# Designing an antibody against a Burkholderia acyl carrier protein

This site on the acyl carrier protein from Burkholderia poses a problem of mixed chemistry. Loops rich in acidic side chains lie beside small nonpolar residues and largely polar helix surfaces. An antibody Fv must accommodate charge, hydrogen bonding and close packing together.

Target sequence: MTHTIDITETIHNTCRSVLGIPDLQSDEDFFERGVSSLTIVELQIQIEQLVQRQVPTSKLMAAPTVQGWSQVYREAAAS

Starting Fv: VH: EVQLVESGGGLVKPGGSLKLSCAASGFTFSEYRLSWVRQSPEKRLEWVATIFYQGGASYYPDSVKGRFTISRDNAKNTLYLQMSSLRSDDTAIYYCTRHSRRGSNMDYWGQGTILTVSS VL: DIVVTQSPKFMSTSAGDRVSITCKARQDIRNDLNWYQQKPGQSPKLLIYRASTRHTGVPDRFTGSGSGTDFTLTISSVQSEDVADYFCQQSYEFPLTFGAGTKLELK

Predicted starting complex, target first:
Amino acid sequence: MTHTIDITETIHNTCRSVLGIPDLQSDEDFFERGVSSLTIVELQIQIEQLVQRQVPTSKLMAAPTVQGWSQVYREAAAS
Amino acid sequence: EVQLVESGGGLVKPGGSLKLSCAASGFTFSEYRLSWVRQSPEKRLEWVATIFYQGGASYYPDSVKGRFTISRDNAKNTLYLQMSSLRSDDTAIYYCTRHSRRGSNMDYWGQGTILTVSS
Amino acid sequence: DIVVTQSPKFMSTSAGDRVSITCKARQDIRNDLNWYQQKPGQSPKLLIYRASTRHTGVPDRFTGSGSGTDFTLTISSVQSEDVADYFCQQSYEFPLTFGAGTKLELK
Repeated sequence: MTHTIDITETIHNTCRSVLGIPDLQSDEDFFERGVSSLTIVELQIQIEQLVQRQVPTSKLMAAPTVQGWSQVYREAAAS
Repeated sequence: EVQLVESGGGLVKPGGSLKLSCAASGFTFSEYRLSWVRQSPEKRLEWVATIFYQGGASYYPDSVKGRFTISRDNAKNTLYLQMSSLRSDDTAIYYCTRHSRRGSNMDYWGQGTILTVSS
Repeated sequence: DIVVTQSPKFMSTSAGDRVSITCKARQDIRNDLNWYQQKPGQSPKLLIYRASTRHTGVPDRFTGSGSGTDFTLTISSVQSEDVADYFCQQSYEFPLTFGAGTKLELK
């Protein structure tokens, strides 16, 4: 049985869990739901431990949605 | 009232280039994500590009990646699509769309501009 | 890429009939599915978002349902102005993808 980490599913689940917003839509802007910049950095740290990839925080801030972050991490090279 | 008006379509030979524009009014342009969506002569809809608020993030499907560039000028309330290396299967109506702030939907669409790529 | 498969491709019905159009995603997309209506000679218009929420001004006869992989658009009593093409579209992940469309006509 061959499995790869589903980046999209992992990021979808982690974002909603860490932010405490289970009804967050996949293309809903985090900042419209009151998420602080500190919380974004904490979320980034947890996601990167799970997916074993690293991206600049500036790329994440430019696309602050579950859908946008999923794409940023999918395009990142595994480290 | 929300308005999106596309322009710049025309007839282009294969390998050519063309830049589309979309003039927006009736909403705070810089607060919205925007997309281009095209409709083939067979009526199939295909997402072409999305650009985020300040233009720092943009996304494309593989079919146009490397050939098309979406951009925006928030001071002029204008969305652009620069197209190059055009092919006959790029022939379509190109729509400018606005994404709802609250969800996963394109809540306003322009009337479209027609691109024909033919020898 | 998340393929969404729409059926039927074509539907001919009588005014007042109840009709259903299905959209199947090949993987779980939660409720990140939208429906658009395109009347002849017009641009697409948003009809339903988040699988089941009607856009402003959409008549109550349009109902969206489903989650996960199986989604349905139901028109409870078809009117003549409902003659259109209908498209589903997923926004769970990029690339955004549309169904091939369903053409609804009246007999």

Every structure and outcome here comes from computation, with no laboratory measurement behind it. HC and LC mark the binder's heavy and light chains, each numbered sequentially, and residues without a chain label belong to the target. Each trial edits the parent sequence, the best design so far, and is compared with it.

## Trial 1: HC F52M and LC D32L

What happens with methionine in CDR-H2 and leucine in CDR-L1?

Prediction: The modelled interface deteriorates sharply, leaving no reliable pose. In the parent sequence, HC F52 rests on A63 and P64, and LC D32 hydrogen-bonds to S26. Methionine lacks the flat ring and leucine cannot make that bond, so either edit could be responsible.

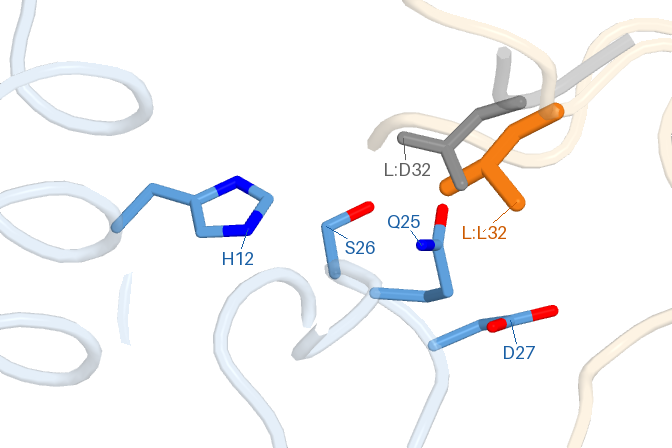
LC D32L near H12, Q25, S26 and D27, with the old side chain gray, the new one orange and target residues blue. Each close-up shows one of several predicted models, with close polar atoms joined by dashes; only those that persist from model to model count as bonds in the text.

## Trial 2: HC S104R and LC E93N

How do arginine in CDR-H3 and asparagine in CDR-L3 fare?

Prediction: No dependable pose emerges, and the modelled interface deteriorates badly. HC S104 normally fits against D27 and bonds to it through the backbone, perhaps leaving little room for arginine. LC E93 hydrogen-bonds to T8 and forms a salt bridge with R74, which neutral asparagine cannot do.

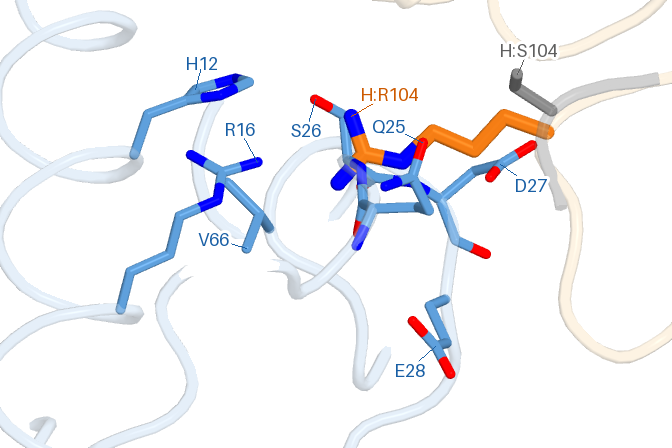
HC S104R laid onto the parent's pose, near Q25, S26, D27 and E28.

## Trial 3: LC Y92I and LC F94Y

What follows when CDR-L3 loses one aromatic ring and adds a hydroxyl to another?

Prediction: The modelled interface deteriorates. LC I92 gives up tyrosine's packing on T8 and H12, and its backbone bonds to S26 instead of H12. LC Y94 keeps Q67 but loses Q71. New hydrogen bonds elsewhere apparently cannot offset the reduced packing.

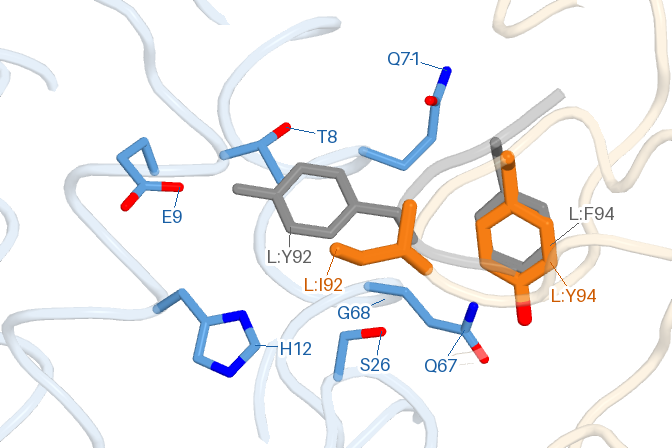
LC Y92I and LC F94Y with T8, H12, S26, Q67 and Q71.

## Trial 4: HC F52W and LC F94P

What do a larger ring in CDR-H2 and proline in CDR-L3 bring?

Prediction: The modelled interface deteriorates severely, with no trustworthy pose. Tryptophan may crowd A63 and P64. Proline removes the ring that lies on Q67 and Q71 and constrains a backbone that bonds to R74. The two effects cannot be separated.

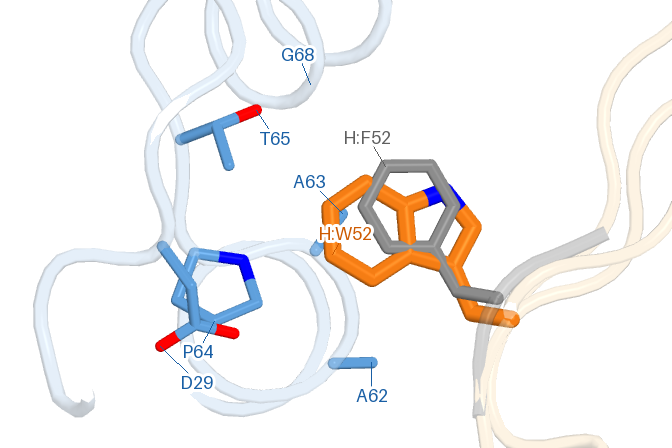
HC F52W beside A62, A63, P64 and T65.

## Trial 5: LC N31V and LC D32R

How does CDR-L1 respond to a valine and a charge reversal?

Prediction: Here the modelled interface deteriorates. LC V31, like asparagine, only grazes Q25. LC R32 trades the S26 hydrogen bond for one to Q25 and a salt bridge with D27. Meanwhile LC R50 leaves Q25 and LC Y92 leaves H12, so the new charge pair may come at its neighbours' expense.

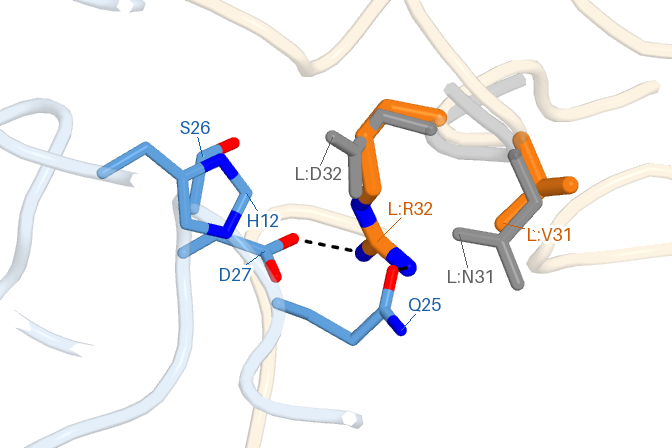
LC D32R and LC N31V near H12, Q25, S26 and D27.

## Trial 6: HC G103S and LC D32Y

What comes of enlarging one residue in CDR-H3 and another in CDR-L1?

Prediction: The modelled interface deteriorates greatly and the pose becomes uncertain. HC G103 scarcely reaches D27 in the parent sequence, whereas LC D32 bonds to S26. Tyrosine may fit poorly there, although serine could also disturb the heavy-chain loop.

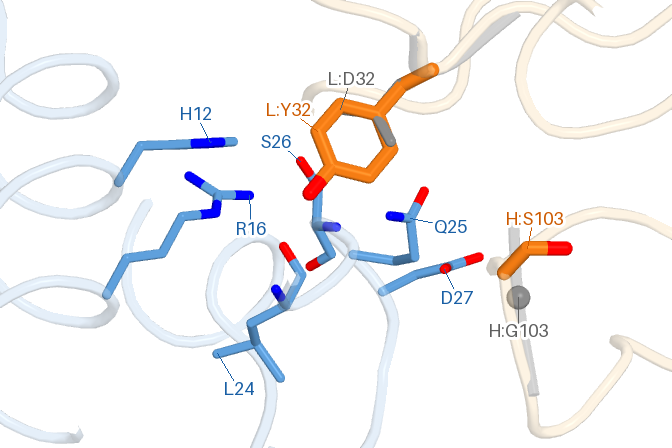
LC D32Y and HC G103S laid onto the parent's pose, near Q25, S26 and D27.

## Trial 7: HC N105Y and LC R30G

What if CDR-H3 gains a ring while CDR-L1 loses an arginine?

Prediction: The modelled interface holds about level, and the parent sequence stays. HC position 105 only brushes D27 either way. LC G30 loses arginine's hydrogen bond to the P22 backbone and its packing on R16, but also removes a positive charge beside R16. These effects may cancel.

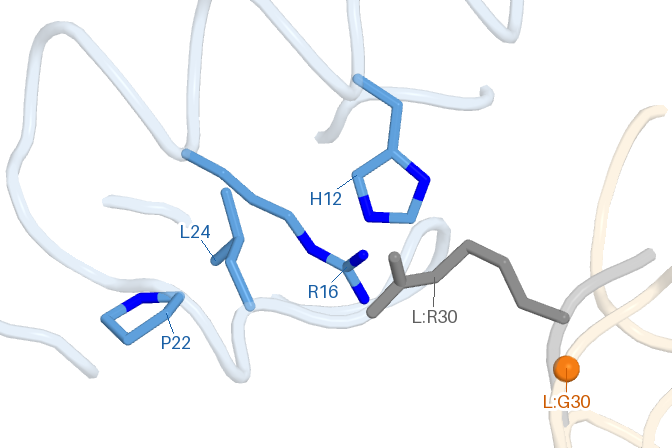
LC R30G with H12, R16, P22 and L24.

## Trial 8: LC R30G and LC F94G

What is the effect of glycine in both CDR-L1 and CDR-L3?

Prediction: A steep deterioration leaves the modelled interface without a credible pose. Since LC R30G is tolerated in trial 7, suspicion falls on LC F94G, which removes the side chain covering Q67 and Q71 and may loosen the loop.

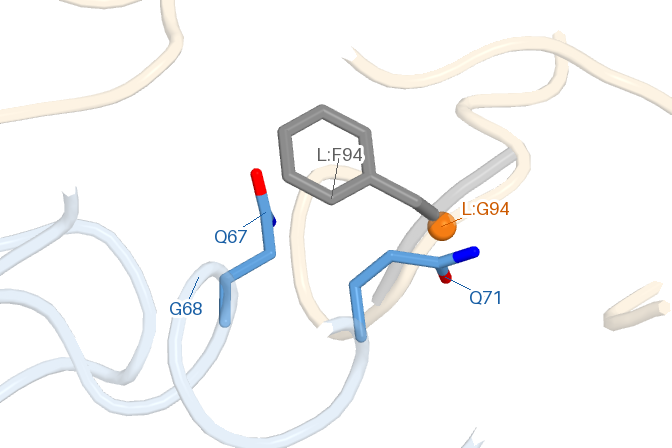
LC F94G beside Q67, G68 and Q71.

## Trial 9: LC Y92F and LC L96M

How do two conservative edits in CDR-L3 play out?

Prediction: The modelled interface deteriorates. LC F92 still packs on T8 and H12 and adds S26, while LC M96, like leucine, hardly meets Q67. HC R102 comes near the target's like-charged R33, but the contacts offer no clear explanation.

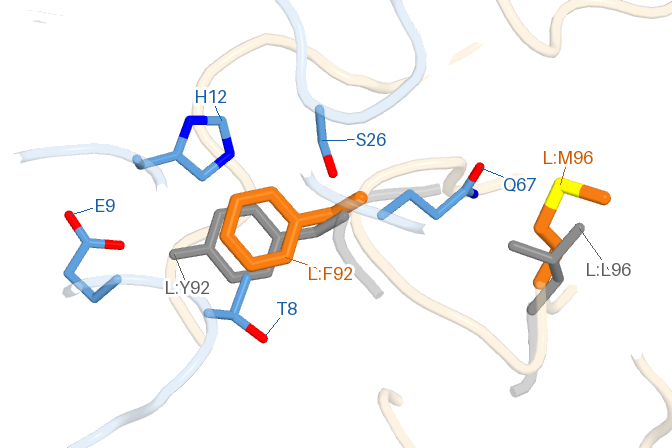
LC Y92F and LC L96M with T8, H12, S26 and Q67.

## Trial 10: HC R102G and HC G103R

What happens when adjacent arginine and glycine swap places in CDR-H3?

Prediction: The modelled interface improves, and this variant becomes the parent sequence. HC R102 has no lasting target contact, but its replacement, glycine, bonds backbone to backbone with D29. HC R103 packs on D27 and E28 and forms a salt bridge with E28. The swap seems to aim the positive charge at the acidic loop, though neither edit is tested alone. Framework residue HC K65 also pairs with E75.

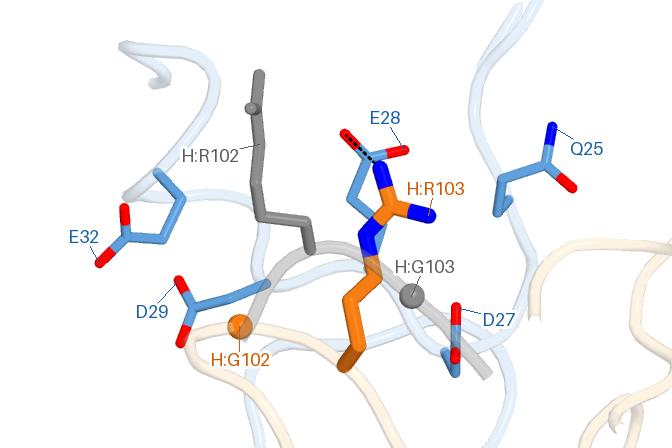
HC G103R and HC R102G beside D27, E28, D29 and E32.

## Trial 11: HC Y53R and HC Y59W

What results from replacing two CDR-H2 tyrosines with arginine and tryptophan?

Prediction: Little changes overall in the modelled interface, so neither edit is kept. HC R53 turns a hydrogen bond with D29 into salt bridges with D29 and E32. HC W59 reaches V72 and bonds to E75, but tyrosine's bond to the G68 backbone disappears, as does the HC K65 bridge. Gains and losses may balance.

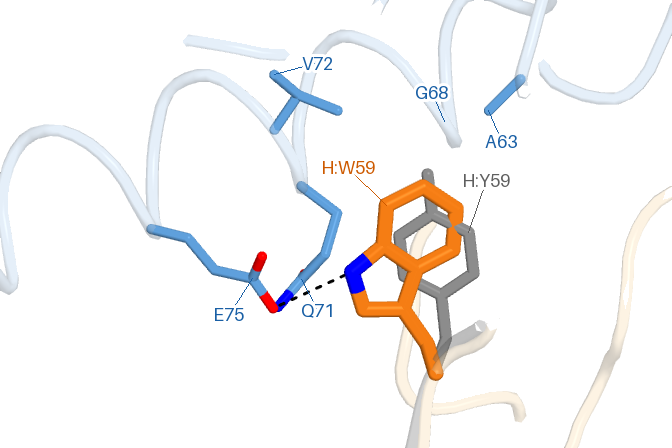
HC Y59W with A63, G68, Q71, V72 and E75.

## Trial 12: HC Y59F

What does removing a single hydroxyl from CDR-H2 do?

Prediction: The modelled interface improves, and the edit is carried forward. HC F59 gives up the hydrogen bond to the G68 backbone, keeps packing on A63, G68 and Q71, and adds V72. This largely nonpolar patch appears to suit a plain ring better than a hydroxylated one.

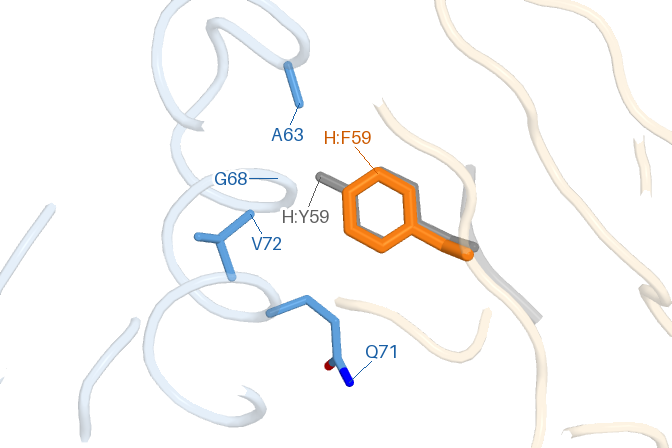
HC Y59F beside A63, G68, Q71 and V72.

## Trial 13: LC Y92F and LC F94V

How does CDR-L3 fare with phenylalanine and valine at these positions?

Prediction: The modelled interface is essentially unchanged, and the parent sequence stands. LC F92 keeps H12 but loses T8 and S26. LC V94 still packs on Q67 and Q71, and its backbone bonds to R74, suggesting that this position needs some nonpolar bulk but not necessarily a ring.

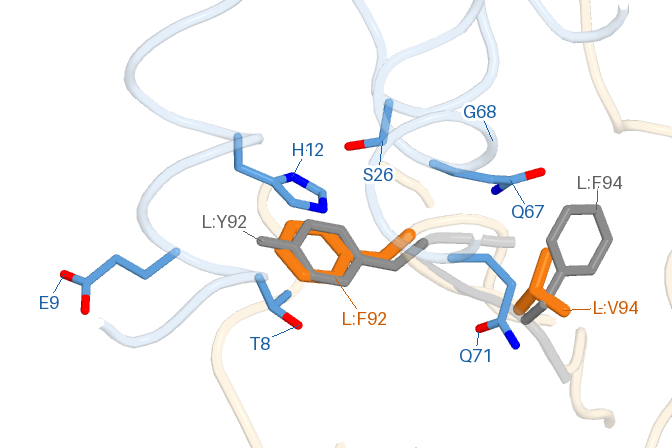
LC Y92F and LC F94V with T8, H12, S26, Q67 and Q71.

## Trial 14: LC R30Y and LC L96F

What do added aromatic rings in CDR-L1 and CDR-L3 change?

Prediction: The modelled interface improves, and both edits join the parent sequence. LC Y30 only skims H12 and R16, but removes the like charge beside R16. LC F96 packs on Q67, which leucine hardly reaches, and the LC Y92 backbone also bonds to Q67. Charge relief, fuller packing or both may contribute.

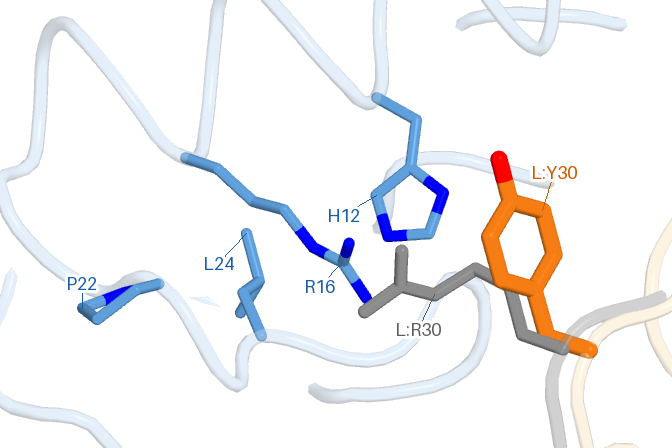
LC R30Y near H12, R16, P22 and L24.

## Trial 15: LC S91A

What happens when this CDR-L3 serine loses its hydroxyl?

Prediction: The modelled interface stays much the same, so serine remains. The hydrogen bond to Q67 comes from the backbone of LC position 91, and alanine preserves it. The hydroxyl therefore seems dispensable.

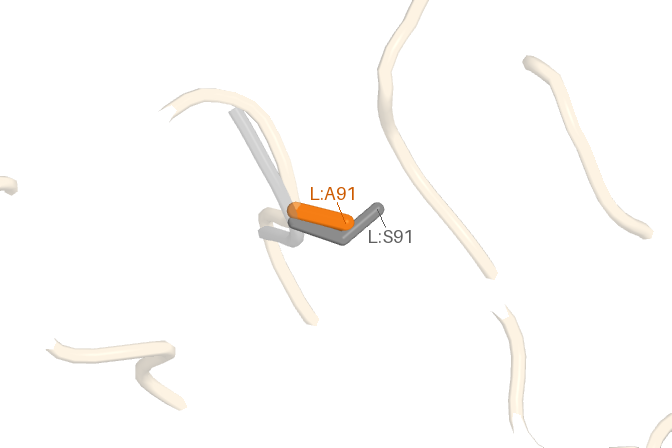
LC S91A, with no target residue close enough to be drawn.

## Trial 16: HC R103D and LC E93Y

What follows from an acid in CDR-H3 and tyrosine in CDR-L3?

Prediction: The modelled interface deteriorates sharply. HC D103 loses arginine's packing on Q25, D27 and E28 and sets a negative charge near D27, while HC G102 loses its bond to D29. LC Y93 packs on T8 but forfeits glutamate's hydrogen bond there and its salt bridge with R74. Both edits plausibly spoil the charge match.

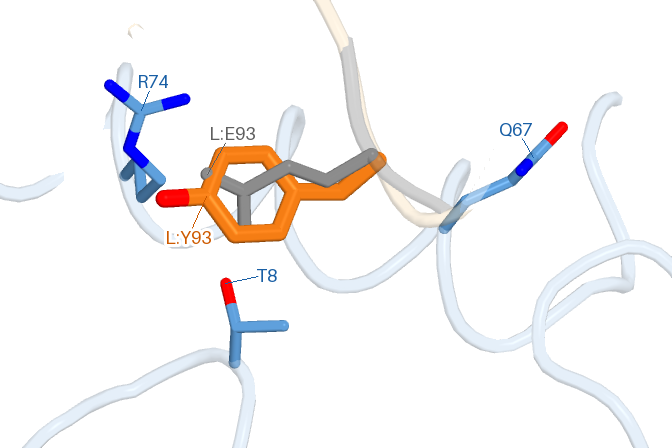
LC E93Y with T8, Q67 and R74.

## Trial 17: HC R33N and HC F59W

How do asparagine in CDR-H1 and tryptophan in CDR-H2 fare together?

Prediction: A large deterioration of the modelled interface follows. HC N33 loses arginine's hydrogen bond to the D27 backbone. HC W59 shifts from A63 and G68 toward E75, and HC F52 and HC Y53 lose packing too. Tryptophan is tolerated in trial 11, which points toward HC R33N, although the surrounding sequence differs.

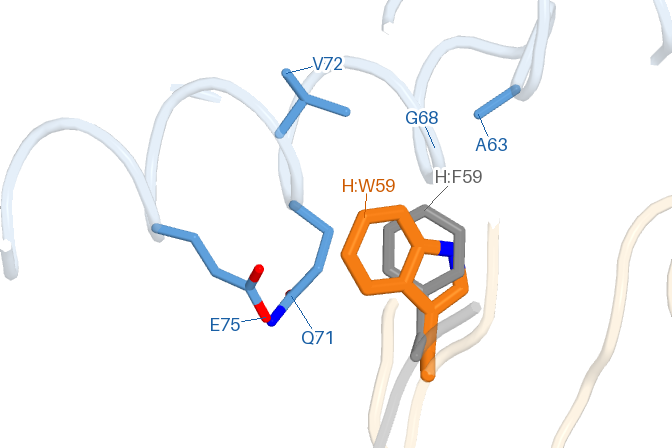
HC F59W beside A63, G68, Q71, V72 and E75.

## Trial 18: HC R103S and LC Y92I

What comes of smaller side chains in CDR-H3 and CDR-L3?

Prediction: The modelled interface deteriorates heavily. HC S103 hydrogen-bonds to D27 but lacks arginine's packing along the acidic loop, and HC G102 again loses D29. LC I92 keeps its backbone bonds while losing packing on T8 and S26. Both losses may matter.

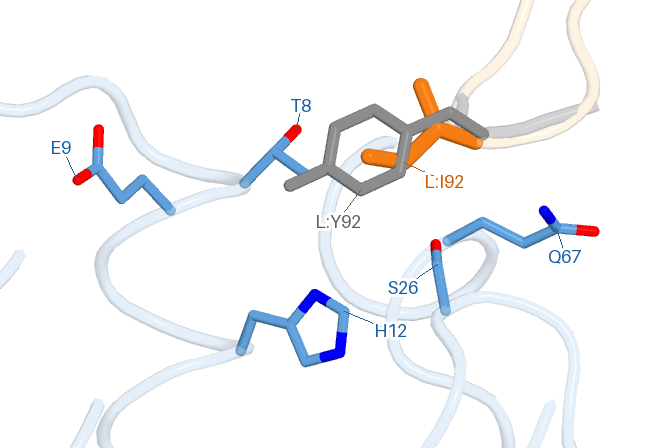
LC Y92I with T8, H12, S26 and Q67.

## The best design

The trial 14 variant is best overall, carrying HC Y59F, HC R102G, HC G103R, LC R30Y and LC L96F. Its interface is confidently predicted and improves greatly on the starting model.

Final Fv: VH: EVQLVESGGGLVKPGGSLKLSCAASGFTFSEYRLSWVRQSPEKRLEWVATIFYQGGASFYPDSVKGRFTISRDNAKNTLYLQMSSLRSDDTAIYYCTRHSRGRSNMDYWGQGTILTVSS VL: DIVVTQSPKFMSTSAGDRVSITCKARQDIYNDLNWYQQKPGQSPKLLIYRASTRHTGVPDRFTGSGSGTDFTLTISSVQSEDVADYFCQQSYEFPFTFGAGTKLELK

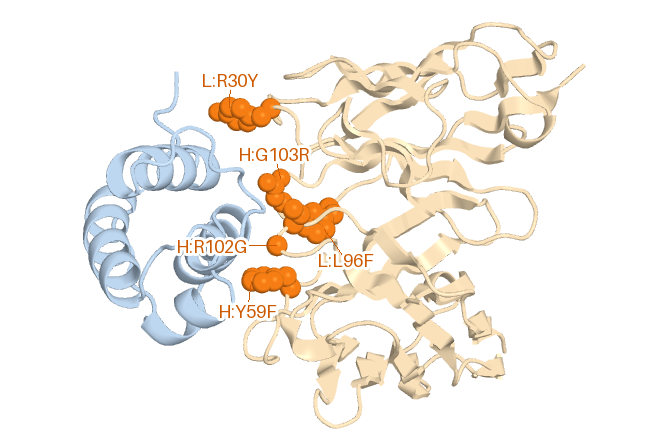
The final complex, with the target pale blue, the binder pale orange and side chains that differ from the start as orange spheres.

## What this target wants from a binder

Along the acidic stretch from D27 to E32, the predictions favor arginines at HC 33, 101 and 103, with glycine at HC 102 and serine at HC 104 bonding through their backbones. HC Y53 bonds to D29, and arginine appears tolerable there.

On the patch from A62 to V72, they favor phenylalanine at HC 52 and 59 and LC 96, with phenylalanine or valine at LC 94. They also favor a ring at LC 92 near T8, aspartate at LC 32 for S26, glutamate at LC 93 for R74, and a neutral residue at LC 30 beside R16.

The predictions argue against an acid or serine at HC 103, arginine at HC 104, glycine or proline at LC 94, isoleucine at LC 92, and the tested replacements of HC R33, HC F52, LC D32 and LC E93. These warnings come from paired edits, so blame for any one position remains an inference.